# Mutating an antibody Fv against small ubiquitin-related modifier

The surface this antibody covers on small ubiquitin-related modifier (SUMO) is made of a helix, the strand running beside it and a few neighbouring loops. It is rich in charged side chains, with some hydrophobic ones where helix and strand meet.

Target sequence: MGDEKKSNETEHINLKVLGQDNAVVQFKIKKHTPLRKLMGAYCERAGLSMQVVRFRFDGTPINETDTPTSLGMEEGDTIEVYQQQTGGYC

Starting Fv: VH: QVQLQQSGAELVRPGTSVKVSCKASGYTFSNQNIQWIKQRPGQGLEWIGVIFDGGSGTDYNANFKGKATLTADKSSSIVYMQLSSLTSDDSAVYFCARDKNPFSDFFDYWGQGTTLTVSS VL: DVVMTQTPLSLPVSLGDQASISCSSSQSHTEYFGYIRYHWYLQKPGQSPKLLIYKGDQRHSGVPDRFSGSGSGTYFTLKISRVEAEDLGVYFCSQVTLDGTTFGGGTKLEIK

Nothing here is measured in a lab: the structures are predicted, and each outcome is a computed judgement of the interface. Binder residues carry H: or L: for the heavy or light chain, and target residues have no prefix. Numbering runs sequentially along each chain and follows no antibody scheme. Each step mutates the reference, meaning the best design so far, and is compared with it.

## Step 1: L:Tyr35→Arg and L:Leu98→Pro

L:Tyr35 in CDR-L1 only grazes Phe27, while L:Leu98 in CDR-L3 rests against Phe27, Ile29 and Lys37. With arginine and proline in their places, predicted affinity sinks far below the reference. The model cannot place this variant reliably. Proline may remove hydrophobic packing and bend the loop, but the arginine could also be responsible.

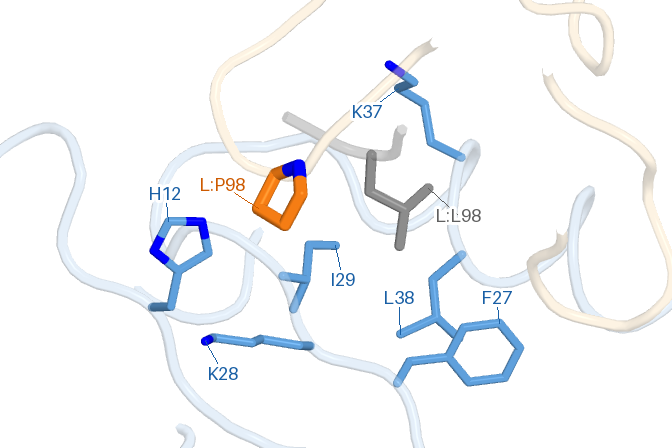
L:Leu98→Pro is overlaid on the reference pose near Phe27, Ile29 and Lys37, with the old side chain gray, the new one orange and target residues blue. These views use one predicted model apiece and draw its polar contacts as dashes; the text goes by what most predictions agree on, which may be fewer bonds.

## Step 2: H:Asp53→Trp and L:Asp99→Tyr

H:Asp53 in CDR-H2 forms a salt bridge with Arg36, and L:Asp99 in CDR-L3 hydrogen-bonds to His12 and lies against Lys30. The binder bearing aromatics at both sites is predicted to engage SUMO far less tightly than the reference. No trustworthy pose emerges, though trading two acids for bulky rings beside basic residues is plausibly costly.

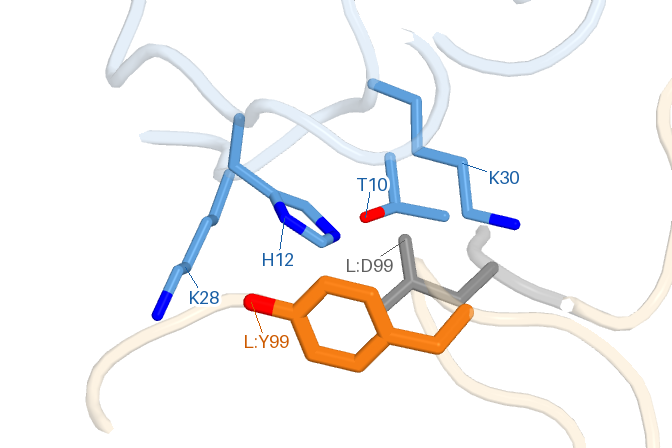
L:Asp99→Tyr is overlaid on the reference pose near His12 and Lys30.

## Step 3: L:Lys55→Gln

L:Lys55 in CDR-L2 pairs with Glu44 on the target helix, as does L:Arg37. With glutamine here, computed affinity goes down sharply. The new geometry is uncertain, but this is a single mutation, and the simplest reading is that Glu44 favors a positive partner at this position.

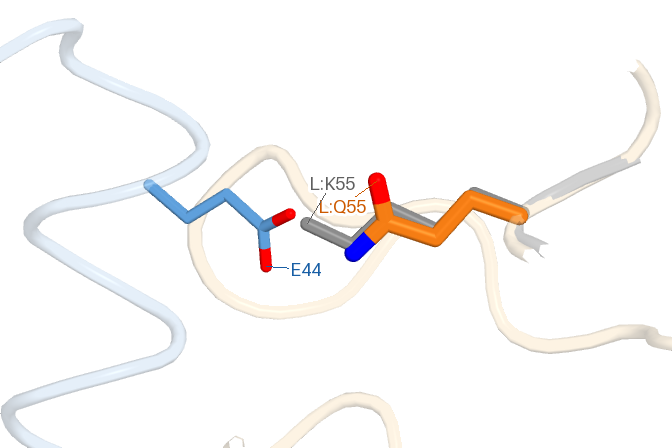
L:Lys55→Gln is overlaid on the reference pose beside Glu44.

## Step 4: H:Phe52→Tyr and H:Asp105→Leu

H:Phe52 in CDR-H2 leans on Lys37, which H:Asp105 in CDR-H3 just brushes. After both mutations, the modelled interface is much less stable. Without a dependable pose, we cannot tell whether the added hydroxyl or the lost carboxylate matters more.

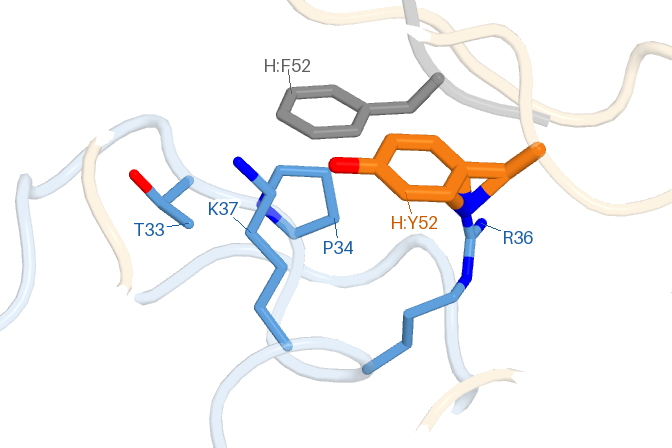
H:Phe52→Tyr is shown with Pro34, Arg36 and Lys37.

## Step 5: H:Asp59→Ser

H:Asp59 in CDR-H2 makes glancing contact with Lys30, His32 and Thr33. The serine variant's predicted affinity falls below the reference, and its placement is unresolved. Such light contacts explain little, although serine may be too short to reach this target loop.

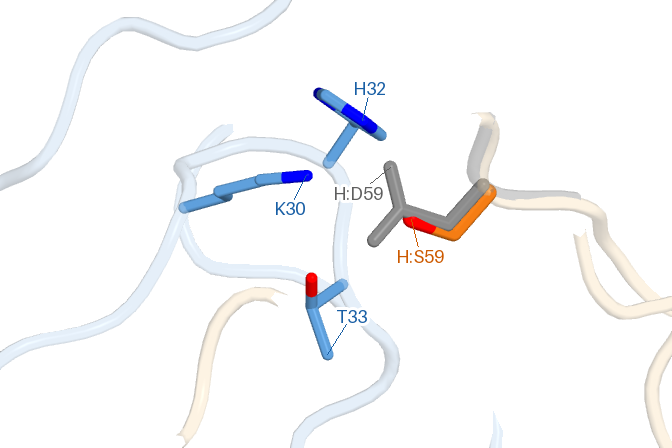
H:Asp59→Ser is overlaid on the reference pose near Lys30, His32 and Thr33.

## Step 6: L:Glu31→Arg and L:Asp99→Gly

L:Glu31 in CDR-L1 has no consistent partner on the target, whereas L:Asp99 meets His12 and Lys30. The binder bearing both mutations is expected to engage much less tightly, and it settles into no clear pose. A more positive light chain may suit this lysine-rich surface poorly, but the two effects cannot be separated.

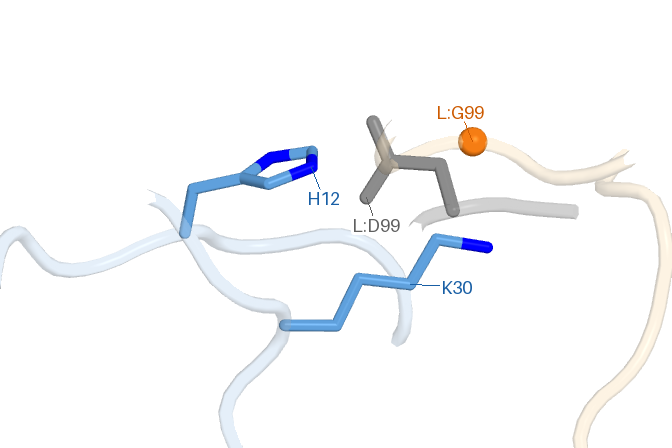
L:Asp99→Gly is overlaid on the reference pose near His12 and Lys30.

## Step 7: H:Thr58→Leu and H:Phe103→Leu

H:Thr58 in CDR-H2 makes no lasting contact, and H:Phe103 in CDR-H3 lies over Gly40 of the helix. With leucine at both, predicted affinity goes down. The pose is too uncertain to show which mutation is responsible.

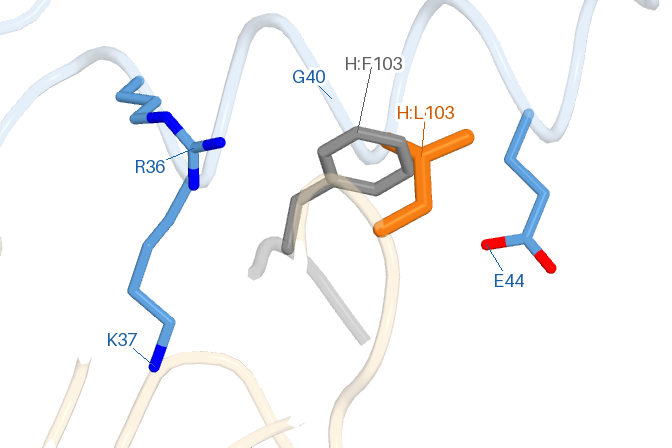
H:Phe103→Leu is shown with Lys37, Gly40 and Glu44.

## Step 8: L:Glu31→Asp and L:Asp99→Arg

Here L:Glu31 is shortened but stays acidic, while L:Asp99 reverses its charge next to His12 and Lys30. The resulting interface is predicted to be far less stable. There is no reliable structure to inspect. Repulsion from Lys30 is a reasonable guess, though the shorter acid may contribute.

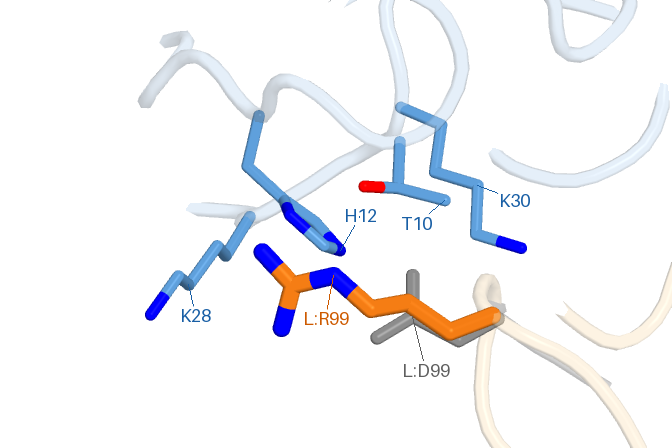
L:Asp99→Arg is overlaid on the reference pose near His12, Lys28 and Lys30.

## Step 9: L:Glu31→Ser

L:Glu31, which has no steady hold on the target, now changes alone. The variant's computed affinity drops far below the reference, with no well-defined pose. Contacts do not explain this; perhaps the glutamate supports the shape of CDR-L1. It also means that the losses in steps 6 and 8 cannot simply be assigned to L:Asp99.

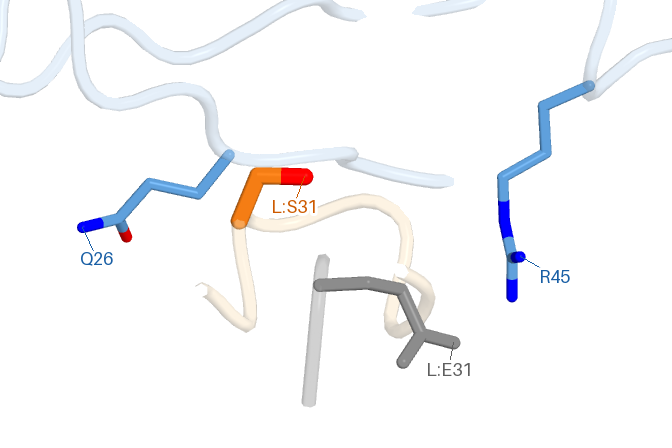
L:Glu31→Ser is overlaid on the reference pose with Gln26 and Arg45.

## Step 10: H:Asn33→Asp and H:Phe103→Ala

In the reference, still the starting design, H:Asn33 in CDR-H1 has no regular target contact and H:Phe103 covers Gly40. The binder bearing aspartate and alanine is predicted to engage more tightly, and it becomes the reference.

H:Asp33 forms a salt bridge with Arg36, and H:Ala103 sits against Gly40 and Ala41. The new charge pair may help, and a methyl group may let CDR-H3 approach this flat stretch of helix. Neither mutation is tested alone, so the gain belongs to the pair.

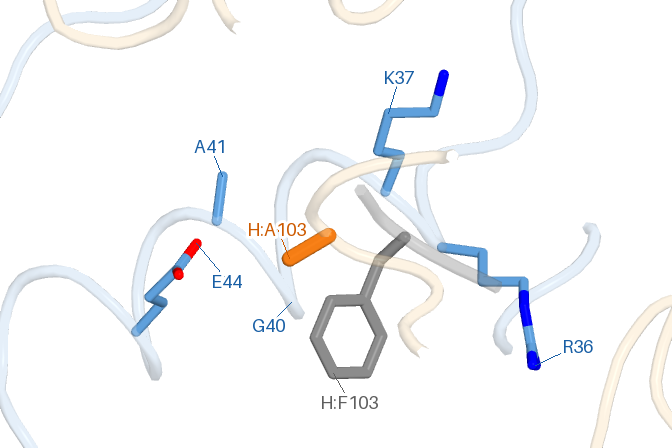
H:Phe103→Ala is shown with Gly40, Ala41 and nearby helix residues.

## Step 11: H:Asp59→Tyr and L:Gly34→Arg

H:Asp59 now rests on Pro34, and L:Gly34 in CDR-L1 skims Arg45. Under these mutations, predicted affinity holds roughly steady, and the reference stays. H:Tyr59 hydrogen-bonds to Thr33 and covers Thr33 and Pro34, while L:Arg34 lies against Lys28, bringing like charges together. A gain may be cancelling a penalty, or both mutations may matter little.

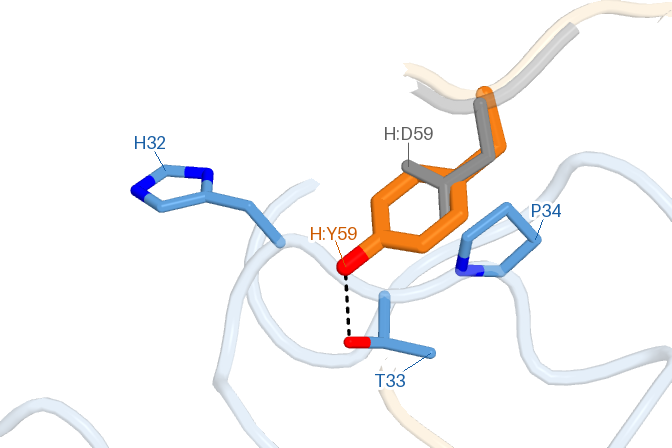
H:Asp59→Tyr is shown with His32, Thr33 and Pro34.

## Step 12: H:Asp53→His

H:Asp53 pairs with Arg36 but also sits close to the acidic Glu64. With histidine, the modelled interface is more stable, and the mutation is carried forward.

H:His53 touches and hydrogen-bonds to both Arg36 and Glu64, although a salt bridge from the framework residue H:Lys65 to Glu9 is lost. Histidine probably relieves the repulsion between acids, while H:Asp33 still supplies a countercharge for Arg36.

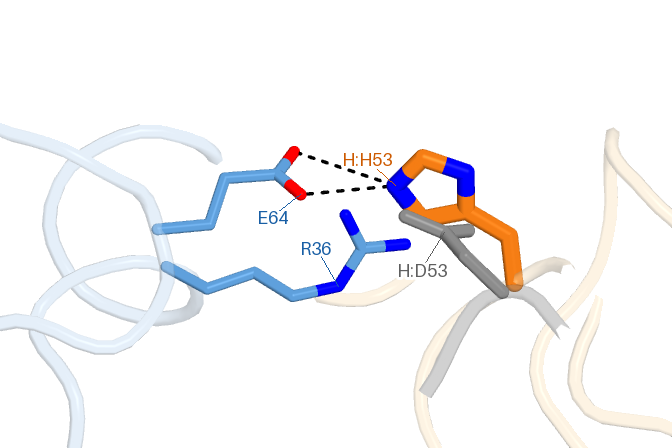
H:Asp53→His is shown with Arg36 and Glu64.

## Step 13: L:Lys55→Gln

L:Lys55 still makes its salt bridge with Glu44 in the updated reference. The glutamine variant's predicted affinity sinks below that reference. This time the contact is interpretable: L:Gln55 keeps a hydrogen bond to Glu44. Together with step 3, this suggests that a neutral donor cannot stand in for the charge.

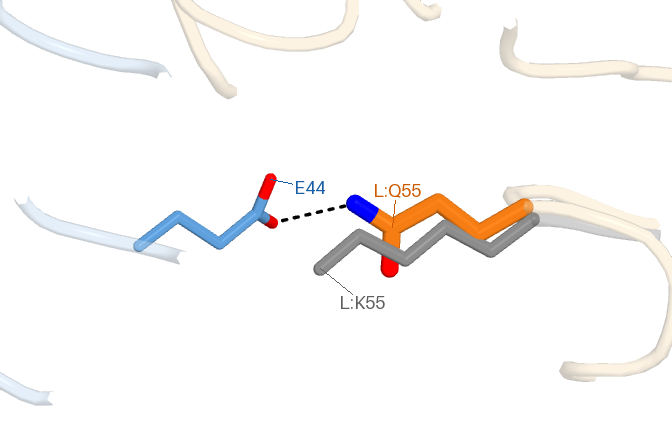
L:Lys55→Gln is shown with Glu44.

## Step 14: L:Asp99→Tyr

L:Asp99 hydrogen-bonds to His12, Thr33 and the backbone of Lys30, and also nestles against that lysine. The binder bearing tyrosine is expected to engage far less tightly than the reference.

L:Tyr99 hardly reaches Lys30. The backbone of H:Pro102 gains a hydrogen bond to Lys37, but H:Asp59 leaves Pro34 and L:Phe33 leaves Lys28. The site seems to need a compact polar group that can accept hydrogen bonds from several directions.

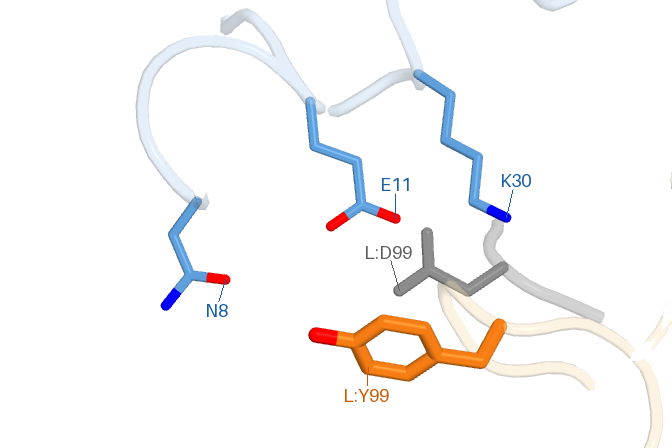
L:Asp99→Tyr is shown near Asn8, Glu11 and Lys30, with the old binder overlaid on the new pose.

## Step 15: L:Leu98→Tyr

L:Leu98 sits between strand and helix, touching Phe27, Ile29, Lys37 and Leu38. With tyrosine, computed affinity goes down steeply.

The binder shifts, and L:Tyr98 lies against His12 and Lys28, hydrogen-bonding to the latter. The contacts of H:His53 with Glu64, H:Asp59 with Pro34 and L:Asp99 with Lys30 are disrupted. The larger, more polar ring probably does not fit the groove.

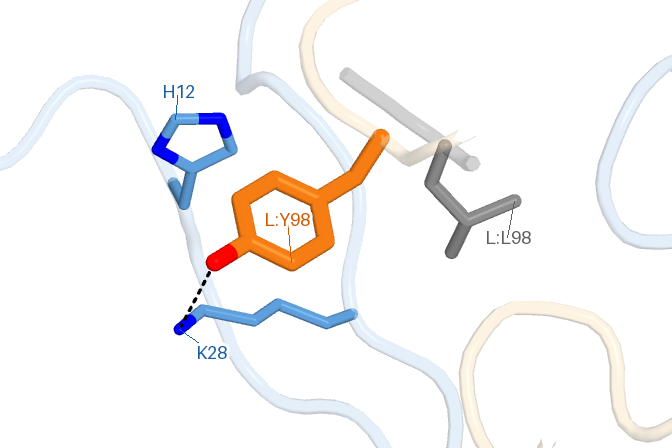
L:Leu98→Tyr is shown near His12 and Lys28, with the old binder overlaid on the new pose.

## Step 16: H:Phe52→Trp and L:Leu98→Gly

H:Phe52 contacts Pro34, Arg36 and Thr65, and L:Leu98 occupies its groove. After these mutations, the interface is predicted to be much less stable.

H:Trp52 keeps the same partners, but L:Gly98 offers only a backbone hydrogen bond to Thr33. L:Phe33 moves from Lys28 to Ala41, which L:Tyr35 no longer touches. The emptied groove is the likelier cause, though the tryptophan may share the blame.

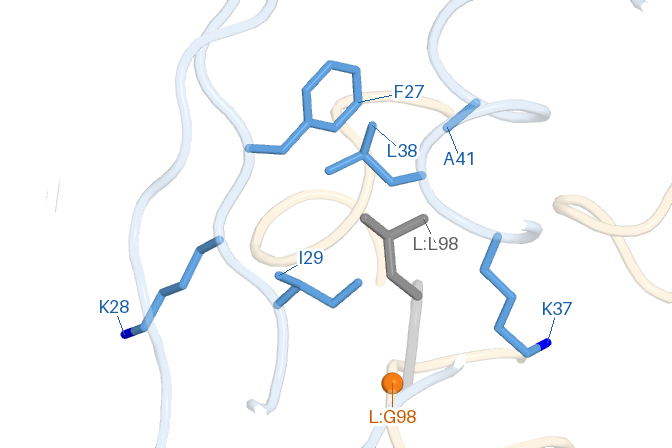
L:Leu98→Gly is shown with Phe27, Ile29, Lys37 and Leu38.

## Step 17: H:Pro102→Gln and H:Ser104→Thr

In CDR-H3, H:Pro102 lies against Arg36 and H:Ser104 hydrogen-bonds to Glu44. The double variant's predicted affinity rises above the reference, which it replaces.

H:Gln102 stays on Arg36, and H:Thr104 trades the hydrogen bond for packing against Glu44. H:Phe52 and H:Asp59 both gain contact with Lys37, and L:Phe33 makes a main-chain hydrogen bond with the backbone of Lys28. The pair may let the loop relax and seat the whole Fv better.

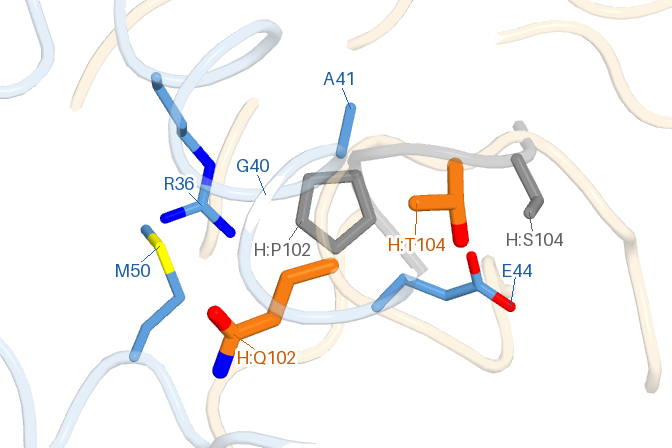
H:Pro102→Gln and H:Ser104→Thr are shown with Arg36, Gly40 and Glu44.

## Step 18: H:Phe52→Tyr and H:Ala103→Tyr

H:Phe52 rests on Pro34, Arg36 and Lys37, and H:Ala103 also touches Lys37. The binder bearing two tyrosines is predicted to engage far less tightly than the reference.

The pose moves, leaving H:Tyr52 on Pro34 alone and H:Tyr103 scarcely reaching Lys37. New salt bridges join H:Asp33 to Lys37 and H:Asp59 to Lys30, but H:His53 loses its bond to Glu64, and H:Asp59 comes off Pro34 and Lys37. Added bulk at either site could be displacing the heavy chain.

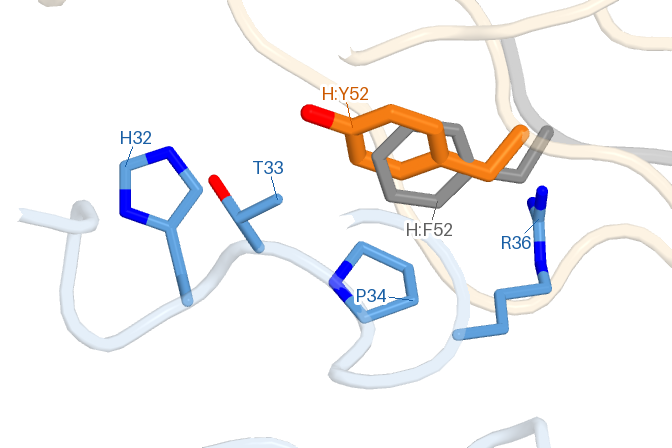
H:Phe52→Tyr is shown near Pro34 and Arg36, with the old binder overlaid on the new pose.

## The resulting design

The best design comes from step 17 and carries H:Asn33→Asp, H:Asp53→His, H:Pro102→Gln, H:Phe103→Ala and H:Ser104→Thr, with the light chain unchanged. Its predicted binding is far better than that of the starting Fv, although confidence in the modelled interface is only moderate.

Final Fv: VH: QVQLQQSGAELVRPGTSVKVSCKASGYTFSNQDIQWIKQRPGQGLEWIGVIFHGGSGTDYNANFKGKATLTADKSSSIVYMQLSSLTSDDSAVYFCARDKNQATDFFDYWGQGTTLTVSS VL: DVVMTQTPLSLPVSLGDQASISCSSSQSHTEYFGYIRYHWYLQKPGQSPKLLIYKGDQRHSGVPDRFSGSGSGTYFTLKISRVEAEDLGVYFCSQVTLDGTTFGGGTKLEIK

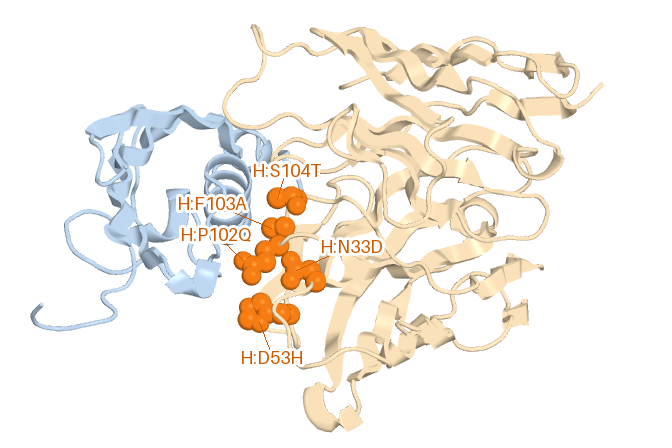
The whole final complex shows the target in pale blue, the binder in pale orange and the mutated side chains as orange spheres.

## What this target wants from a binder

On the light chain, the predictions favor a medium-sized aliphatic residue, L:Leu98, in the groove by Phe27 and Ile29, and a compact acid, L:Asp99, by His12 and Lys30. They favor positive charge at Glu44, supplied by L:Lys55 alongside L:Arg37. They also favor keeping L:Glu31, for reasons its contacts do not reveal.

On the heavy chain, the favored arrangement surrounds Arg36 with an acid, H:Asp33, a plain aromatic ring, H:Phe52, and a hydrogen-bonding residue compatible with Glu64, H:His53. H:Asp59 pairs with Lys37, and the small H:Ala103 lies along the helix between H:Gln102 and H:Thr104. Of the retained mutations, only the histidine is tested alone.

The predictions argue against neutralizing L:Lys55, shortening H:Asp59 to serine, or putting tyrosine in place of L:Leu98 or L:Asp99. More tentatively, they discourage emptying the hydrophobic groove, leaving an acid beside Glu64, and adding bulk where the heavy chain meets the helix.